# An antibody Fv against CowN

CowN is a small bacterial protein that sustains nitrogen fixation. The target here was a CowN sequence from Chromatiaceae, and the binder was an antibody Fv.

Target sequence: MSQAAVKIDRYITFEGIECDEQARRVLDCIRDCIEAPEASSWSAYFERKLDEITRMGQDELFVVGSQVNYIRALFEHHGHREGLDLLDRIEDECC

Starting Fv: VH: QVQLVQSGAEVKKPGASVKVSCKAFGYTFGSYLIHWVRQAPGQGLEWVGWISPKRGTTNYAQKFQGRVTMTRDTSISTAYMELSRLRSDDTAVYYCARPDDDNGGLAIWGQGTMVTVSS VL: DIQMTQSPSSVSASVGDRVTIACRASESVYDLLNWYQQRPGKAPQLLIYLASNLQSGVPSRFSGSGSGTDFTLTINSLQPEDFATYYCQQIKGDHLTFGGGTKLEIK

Predicted starting complex, target first:
């Protein structure tokens, strides 16, 4: 195997790839909360935010990481345990 | 330009009801909650509740449960707050407000509607 | 509901002074705290969001700090237009509560 093939691509780590995947999973949990029949003060905010990510091609991990406390408040309001667990992992391992 | 325009001042007797309107301009009405905040003369700000114009769902401060009803008419981009069984201590300026585009702070405020309850 | 306590309830100061206003939450609100300015006879205006971020158009002499339960608004080099009432508000809970306000008066 060539040394050149190992340089940049080898340093895209499993942790980096996992963090992007975990951010996507957090966004899926956010969608669960905003689709729930009971609205929260955060539901309208996140409906707009998710639409912006799609329209503008924003970095999902950056959006999640920059709004952790908003997201935590949403998940706590809706009792979304899976989302809270994922968010804690992202804070510990990716932010 | 983004703005909220409220209905005019009201004078009411104790036991009556009042309905204040808040008309939105310059943005997609359904995309933002409308909050209601009141302020008695010489007193602080008091959060009353919010309505989701998209869903029609509401959330009221415990103090106002059973006396406040928030509604909207999406065809005219207008939110309403109705307060029933008025008492003299309901005398206040009532504001509507909506969140900022990018944060949870109330960035856009109506001009306020004075509601006076007097015997 | 989360209770918000502001202190002092009023403060007298002169143009050019530095003023500090405190806000305390009954439980942690993370950094989900906003500050508003209300000039006499006017609607409130958003000043600071997420404890420390200046809303667009707010002068740099304003700053916010804190997290959890204890928050501070600081005004450096007070200007005549800063004589107003200041309110904190927590937005962590679904019932959004304001502090009692701090009236800043000219000495």
């Amino acid at each position: 195997m060539s040394q050149a093939a190992v340089k940049i691509d080898r340093y895209i780590t499993f942790e980096g790839i996992e963090c992007d995947e975990q951010a996507r999973r957090v966004l899926d949990c956010i969608r669960d909360c905003i689709e729930a029949p009971e609205a929260s003060s955060w539901s309208a905010y996140f409906e707009r935010k998710l639409d912006e990510i799609t329209r503008m091609g924003q970095d999902e991990l950056f959006v999640v990481g920059s709004q952790v406390n908003y997201i935590r408040a949403l998940f706590e309001h809706h009792g979304h345990r899976e989302g809270l667990d994922l968010l804690d992992r992202i804070e510990d391992e990716c932010c | 330009q983004v703005q909220l325009v409220q209905s005019g001042a009201e004078v009411k007797k104790p036991g009556a009801s009042v309905k204040v309107s808040c008309k939105a301009f310059g943005y997609t009405f359904g995309s933002y909650l409308i909050h209601w905040v009141r302020q008695a003369p010489g007193q602080g700000l008091e959060w009353v509740g919010w309505i989701s114009p998209k869903r029609g769902t509401t959330n009221y401060a415990q103090k106002f449960q059973g006396r406040v009803t928030m509604t909207r008419d999406t065809s005219i981009s207008t939110a309403y707050m109705e307060l029933s069984r008025l008492r003299s201590d309901d005398t206040a300026v009532y504001y509507c407000a909506r969140p900022d585009d990018d944060n949870g702070g109330l960035a856009i405020w109506g001009q306020g509607t004075m509601v006076t309850v007097s015997s | 509901d989360i209770q918000m306590t502001q202190s002092p309830s009023s403060v007298s100061a002169s143009v050019g002074d530095r003023v500090t206003i405190a806000c305390r939450a009954s439980e942690s609100v993370y950094d989900l705290l906003n500050w508003y300015q209300q000039r006499p006879g006017k609607a409130p205006q958003l000043l600071i969001y997420l404890a420390s971020n200046l809303q667009s158009g707010v002068p740099s002499r304003f700053s916010g700090s804190g997290s959890g339960t204890d928050f501070t608004l600081t005004i450096n080099s007070l200007q005549p237009e800063d004589f107003a009432t200041y309110y904190c508000q927590q937005i962590k809970g679904d019932h959004l509560t304001f502090g009692g306000g701090t009236k800043l008066e000219i000495k």

The site comprised a loop from Ala36 to Ser41, the helical residues flanking it, and a further helical stretch from Asn69 to His77. Target residues carry no prefix, while H: and L: mark the binder's heavy and light chains, each numbered sequentially. All structures and binding effects described here were computed, and none was measured. Each design was made from, and compared with, the best one so far, called the working design.

## The light chain along Asn69 to Glu76

The complex with the L:D31S variant was predicted to be far less tight than the starting complex. In CDR-L1, L:Asp31 had formed a hydrogen bond to Asn69. The shorter, uncharged serine may have been a poorer partner for that amide, but the variant gave no reliable structure in which to check this.

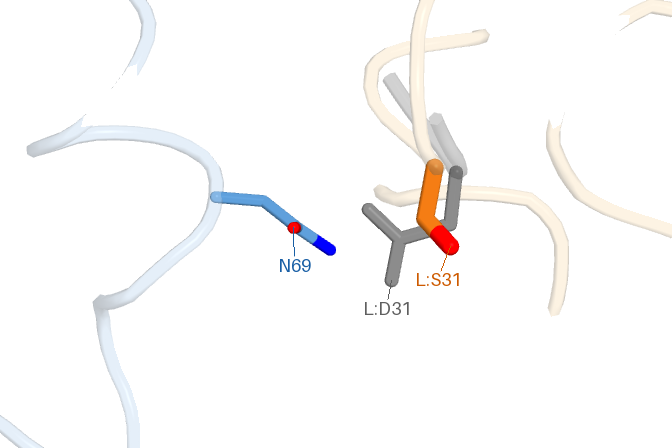
L:D31S beside Asn69, with the old side chain in gray, the new one in orange and the target in blue. Here and below, any dashes link polar atoms that lie close in one sampled model; the text follows the consensus of the predictions, so the two can differ.

Introducing L:L32F brought a steep decline in predicted binding. L:Leu32, also in CDR-L1, had rested against Asn69 and Tyr70. The variant could not be placed on the target with confidence, so a poor fit of the larger, rigid ring remained only an inference.

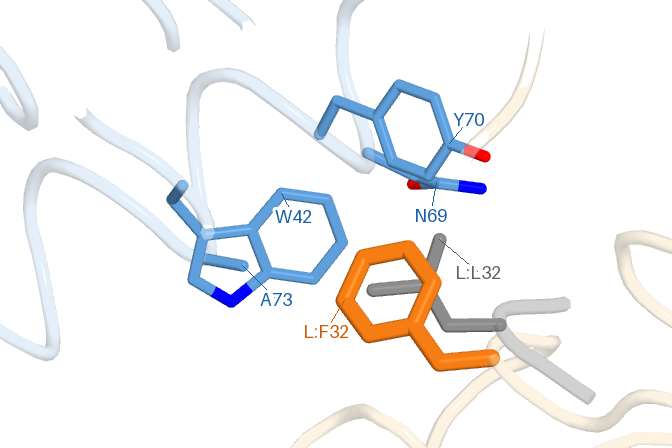
L:L32F with Trp42, Asn69, Tyr70 and Ala73.

For L:K92R, the computed verdict was improvement. L:Lys92 in CDR-L3 had only grazed Trp42, Ala73 and Glu76, whereas arginine formed a salt bridge with Glu76, probably helped by its longer reach and a guanidinium group well shaped for a carboxylate. Elsewhere, H:Trp50 gained a hydrogen bond to Ser41, and H:Arg55 settled against Ala39. This became the working design.

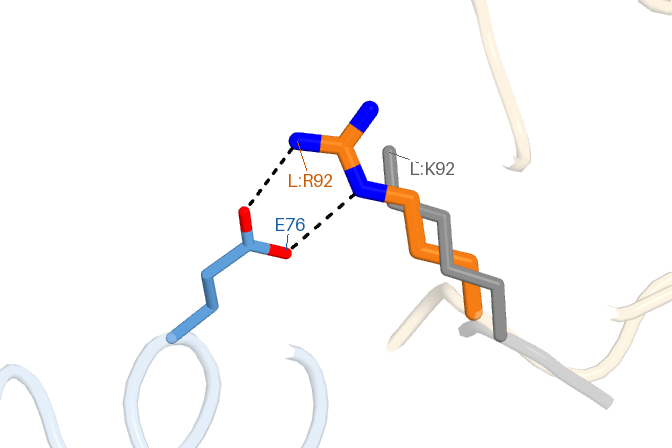
L:K92R beside Glu76.

When L:R92S was applied, predicted binding went down sharply. Serine could not supply arginine's salt bridge to Glu76, and no dependable binding arrangement emerged. The result suggested that this position needed a long, positively charged side chain, and arginine stayed.

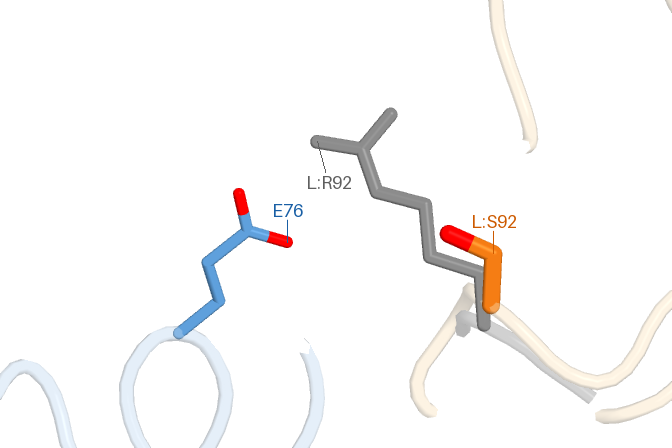
L:R92S beside Glu76.

## The heavy chain across the loop and helices

For the H:D100W variant, predicted affinity fell relative to the working design. Aspartate and tryptophan alike only brushed Arg48 from this CDR-H3 position, so the contacts did not explain the loss.

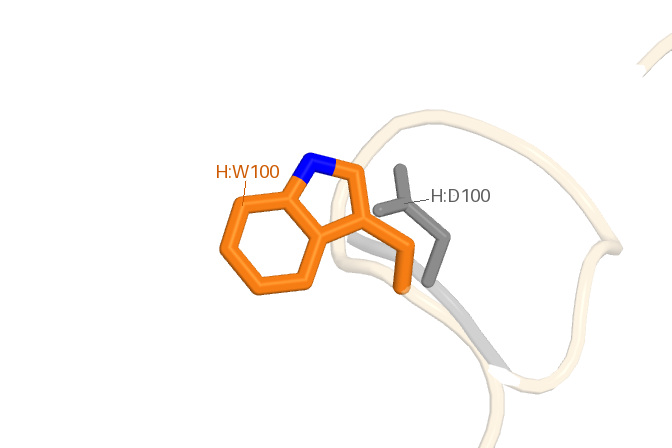
H:D100W, with no target residue near enough to be drawn.

The H:G104L variant was modelled to bind more tightly than the working design. Glycine in CDR-H3 had offered only a backbone hydrogen bond to Tyr70. Leucine kept that bond and nestled against Trp42, Tyr45 and Tyr70, although L:Ile91 lost its packing against Trp42. Covering these aromatic residues with a hydrophobic side chain probably accounted for the gain, and the replacement was carried forward.

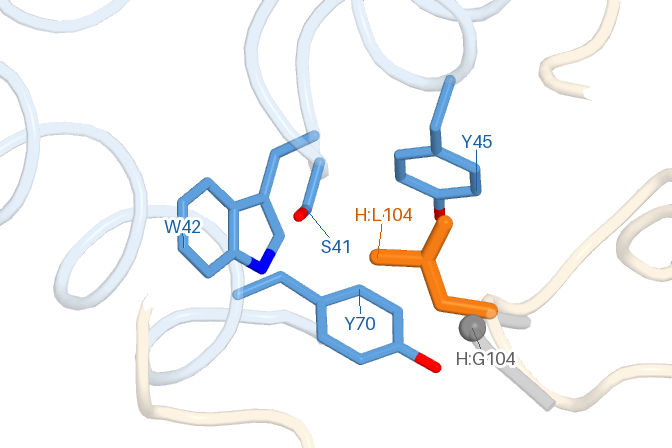
H:G104L with Ser41, Trp42, Tyr45 and Tyr70.

Introducing H:S31R produced no real shift in predicted binding. Like serine, arginine at this CDR-H1 position lay against Arg48 and made a backbone hydrogen bond to it. It added a salt bridge with Asp51, and a backbone hydrogen bond from H:Asp102 to Tyr45 was gained. The cost of ordering and desolvating a long side chain may have offset these additions. Serine was retained.

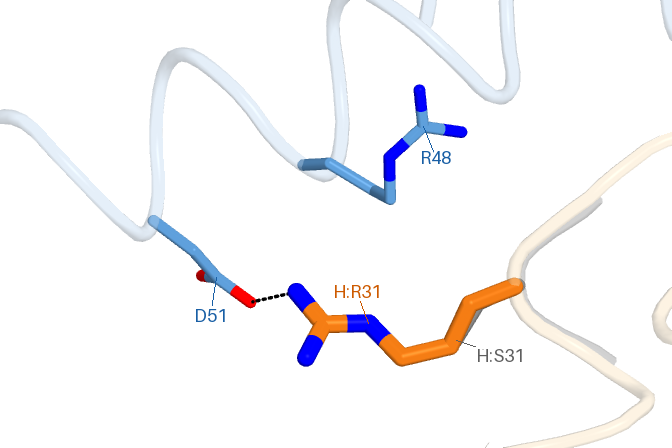
H:S31R with Arg48 and Asp51.

For H:R55W, the computed verdict was essentially no change. H:Arg55 in CDR-H2 had hydrogen-bonded to the backbone of Ile34 and Ala36, leaned on Ala39 and formed a salt bridge with Glu47. Tryptophan merely skimmed Ala39, which suggested that those contacts brought little net benefit. The working design kept arginine.

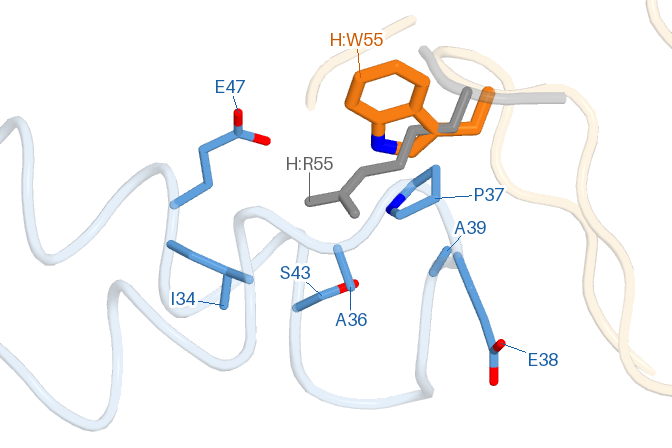
H:R55W with Ile34, Ala36 to Ala39, Ser43 and Glu47.

## CDR-L3 and the CDR1 loops

When L:I91D + L:H95R was applied, predicted binding went up. In CDR-L3, L:Asp91 had only marginal contact with Trp42 and Tyr70, as isoleucine had, and neither L:His95 nor L:Arg95 touched the target consistently.

The contacts changed elsewhere. H:Asn103 packed against Tyr70, and backbone hydrogen bonds formed from H:Asp102 to Tyr45 and from L:Asp94 to Ser41, while L:Asp94 lost a hydrogen bond to His77. An indirect adjustment of the loops was plausible, but neither replacement could be credited alone. Both entered the working design.

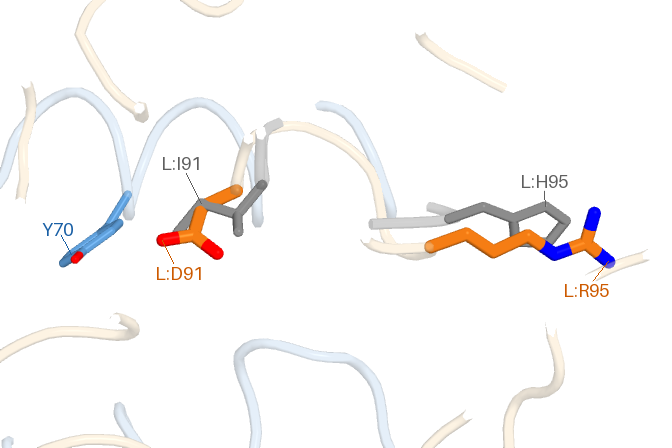
L:I91D + L:H95R with Tyr70.

For the H:S31K + L:Y30F variant, predicted affinity fell. H:Lys31 preserved serine's contacts with Arg48. In CDR-L1, L:Tyr30 had lain against Asn69, Arg72 and Glu76 and hydrogen-bonded to Glu76, whereas phenylalanine, lacking the hydroxyl, kept only the packing against Asn69 and Arg72.

H:Arg55 gained a hydrogen bond to the Pro37 backbone, but H:Trp50 lost its packing against Ser41, H:Thr57 its bond to the Ala39 backbone, and L:Asp94 its backbone bond to Ser41. The missing hydroxyl was a reasonable suspect, though the paired replacements left the cause open.

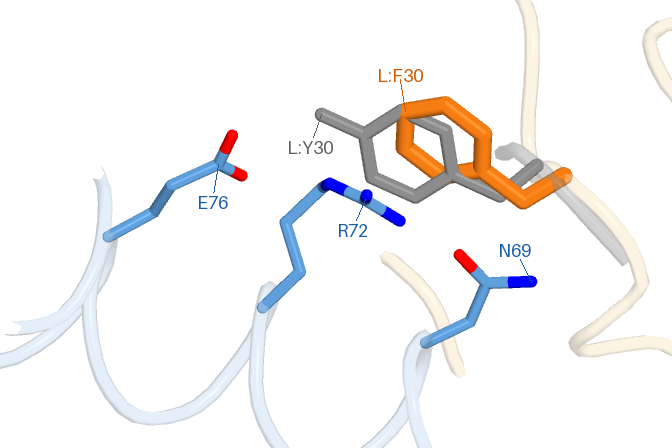
L:Y30F with Asn69, Arg72 and Glu76.

The complex with the L:Y30A variant was predicted to be less tight than that of the working design. Alanine made no lasting contact with the target, giving up both the ring's packing and the bond to Glu76. H:Arg55, H:Trp50 and H:Thr57 changed as in the preceding design, and H:Asp100 lost a backbone hydrogen bond to Arg48. Both designs were consistent with a preference for tyrosine, which remained in place.

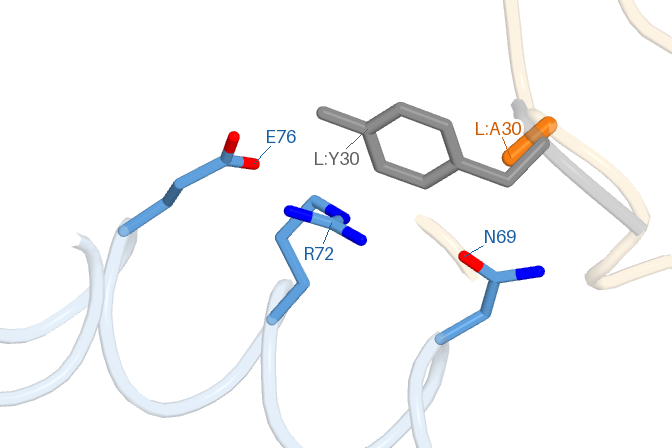
L:Y30A with Asn69, Arg72 and Glu76.

## From Glu38 to Glu52

Introducing H:T57D left predicted binding about where it was. Aspartate preserved the hydrogen bond from this CDR-H2 position to the Ala39 backbone and added packing against Glu38 and Ala39. Placing a carboxylate near Glu38 may have cancelled any benefit, and threonine stayed.

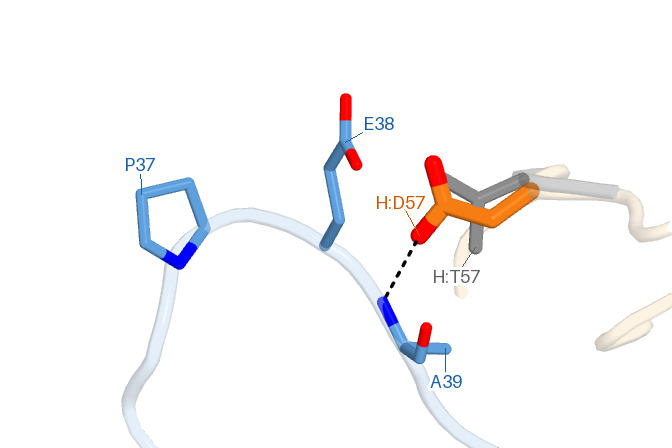
H:T57D with Pro37, Glu38 and Ala39.

For H:D102Y, the computed verdict was little change. H:Asp102 in CDR-H3 had made a backbone hydrogen bond to Tyr45 and a salt bridge with Lys49, but it also sat near the like charge of Glu52. Tyrosine only grazed Tyr45 and Glu52. Attraction and repulsion were removed together and perhaps balanced out. The replacement was not kept.

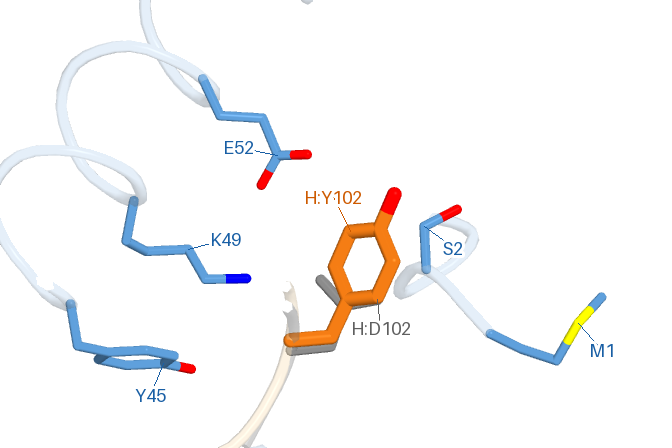
H:D102Y with Met1, Ser2, Tyr45, Lys49 and Glu52.

When H:Y32F was applied, predicted binding stayed roughly flat. Either ring at this CDR-H1 position lay against Arg48, implying that the hydroxyl contributed little. The working design retained tyrosine.

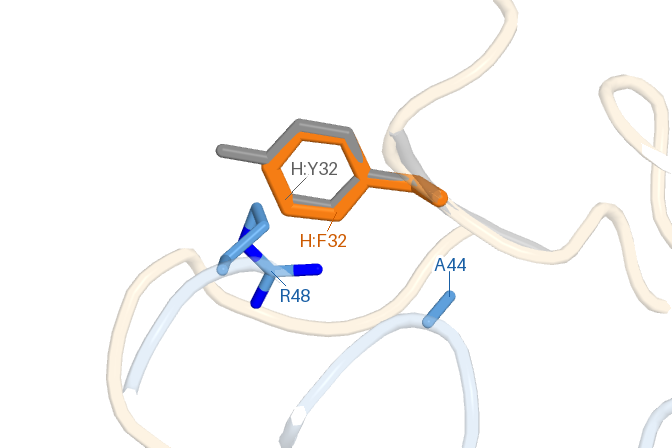
H:Y32F with Ala44 and Arg48.

## Around Tyr70

For the H:N103H + L:L32F variant, predicted affinity fell steeply. Histidine in CDR-H3 rested against Tyr70 as asparagine had. Phenylalanine kept leucine's contacts with Asn69 and Tyr70 and also reached Trp42 and Ala73. Across the interface, however, H:Trp50 lost its hydrogen bond to Ser41, H:Arg55 its packing against Ala39, and H:Thr57 its bond to the Ala39 backbone.

The larger ring may have shifted the Fv away from the target loop. The earlier result for L:L32F alone pointed toward phenylalanine, although a contribution from histidine could not be excluded.

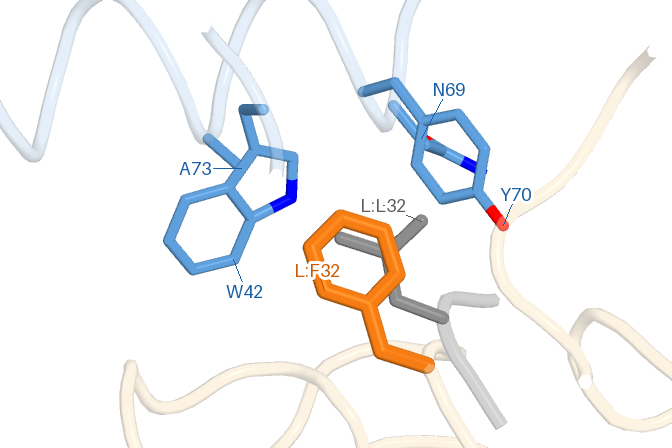
L:L32F with Trp42, Asn69, Tyr70 and Ala73.

## Beside Glu47 and Arg48

The H:R55K variant was modelled to bind about as tightly as the working design. Lysine reproduced arginine's contacts with Ile34, Ala36, Ala39 and Glu47, and H:Thr57 gained packing against Ala39. Since tryptophan had fared similarly without that network, the position appeared broadly tolerant. Arginine stayed.

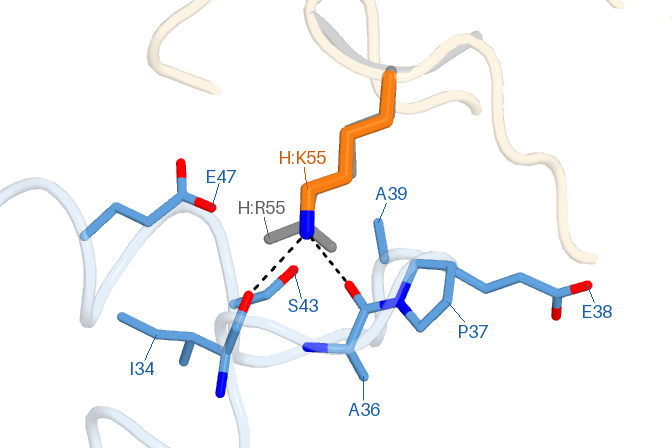
H:R55K with Ile34, Ala36 to Ala39, Ser43 and Glu47.

Introducing H:D101Y gave no appreciable shift in predicted binding. Tyrosine kept the backbone hydrogen bond from this CDR-H3 position to Arg48 and added a hydrogen bond to Glu52. The new bond may simply have taken the place of one to water, and the replacement was not carried forward.

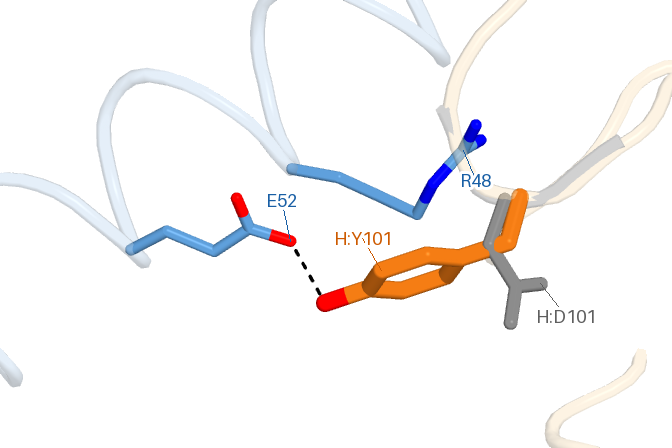
H:D101Y with Arg48 and Glu52.

## The whole interface

The best design overall carried H:G104L + L:I91D + L:K92R + L:H95R. It was predicted to bind far better than the starting Fv, and its interface was modelled with confidence.

Final Fv: VH: QVQLVQSGAEVKKPGASVKVSCKAFGYTFGSYLIHWVRQAPGQGLEWVGWISPKRGTTNYAQKFQGRVTMTRDTSISTAYMELSRLRSDDTAVYYCARPDDDNLGLAIWGQGTMVTVSS VL: DIQMTQSPSSVSASVGDRVTIACRASESVYDLLNWYQQRPGKAPQLLIYLASNLQSGVPSRFSGSGSGTDFTLTINSLQPEDFATYYCQQDRGDRLTFGGGTKLEIK

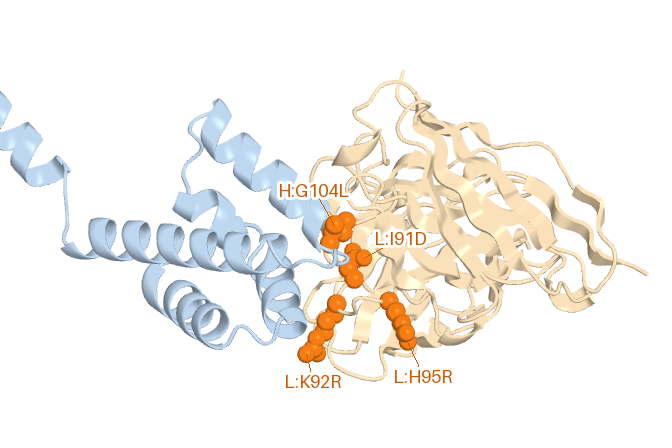
The final complex, with CowN in pale blue, the Fv in pale orange and the side chains that differ from the start as orange spheres.

The predictions favored a hydrophobic side chain, H:Leu104, against Trp42, Tyr45 and Tyr70, and a long cation, L:Arg92, opposite Glu76. Along the helix bearing Asn69, they favored the ring and probably the hydroxyl of L:Tyr30, the hydrogen-bonding L:Asp31 and the aliphatic L:Leu32. L:Asp91 and L:Arg95 were favored as a pair, apparently for indirect reasons.

On the heavy chain, H:Leu33 and H:Trp50 lay against Ser41 and its neighbors, and H:Lys54 paired with Glu47, but none of these was varied. Heavy positions 31, 32, 55, 57, 101 and 102 tolerated the single replacements tried, and extra polar contacts there brought no clear predicted gain. The changes to avoid, according to the predictions, were serine at light positions 31 or 92, alanine at light position 30, phenylalanine at light position 32 and tryptophan at heavy position 100.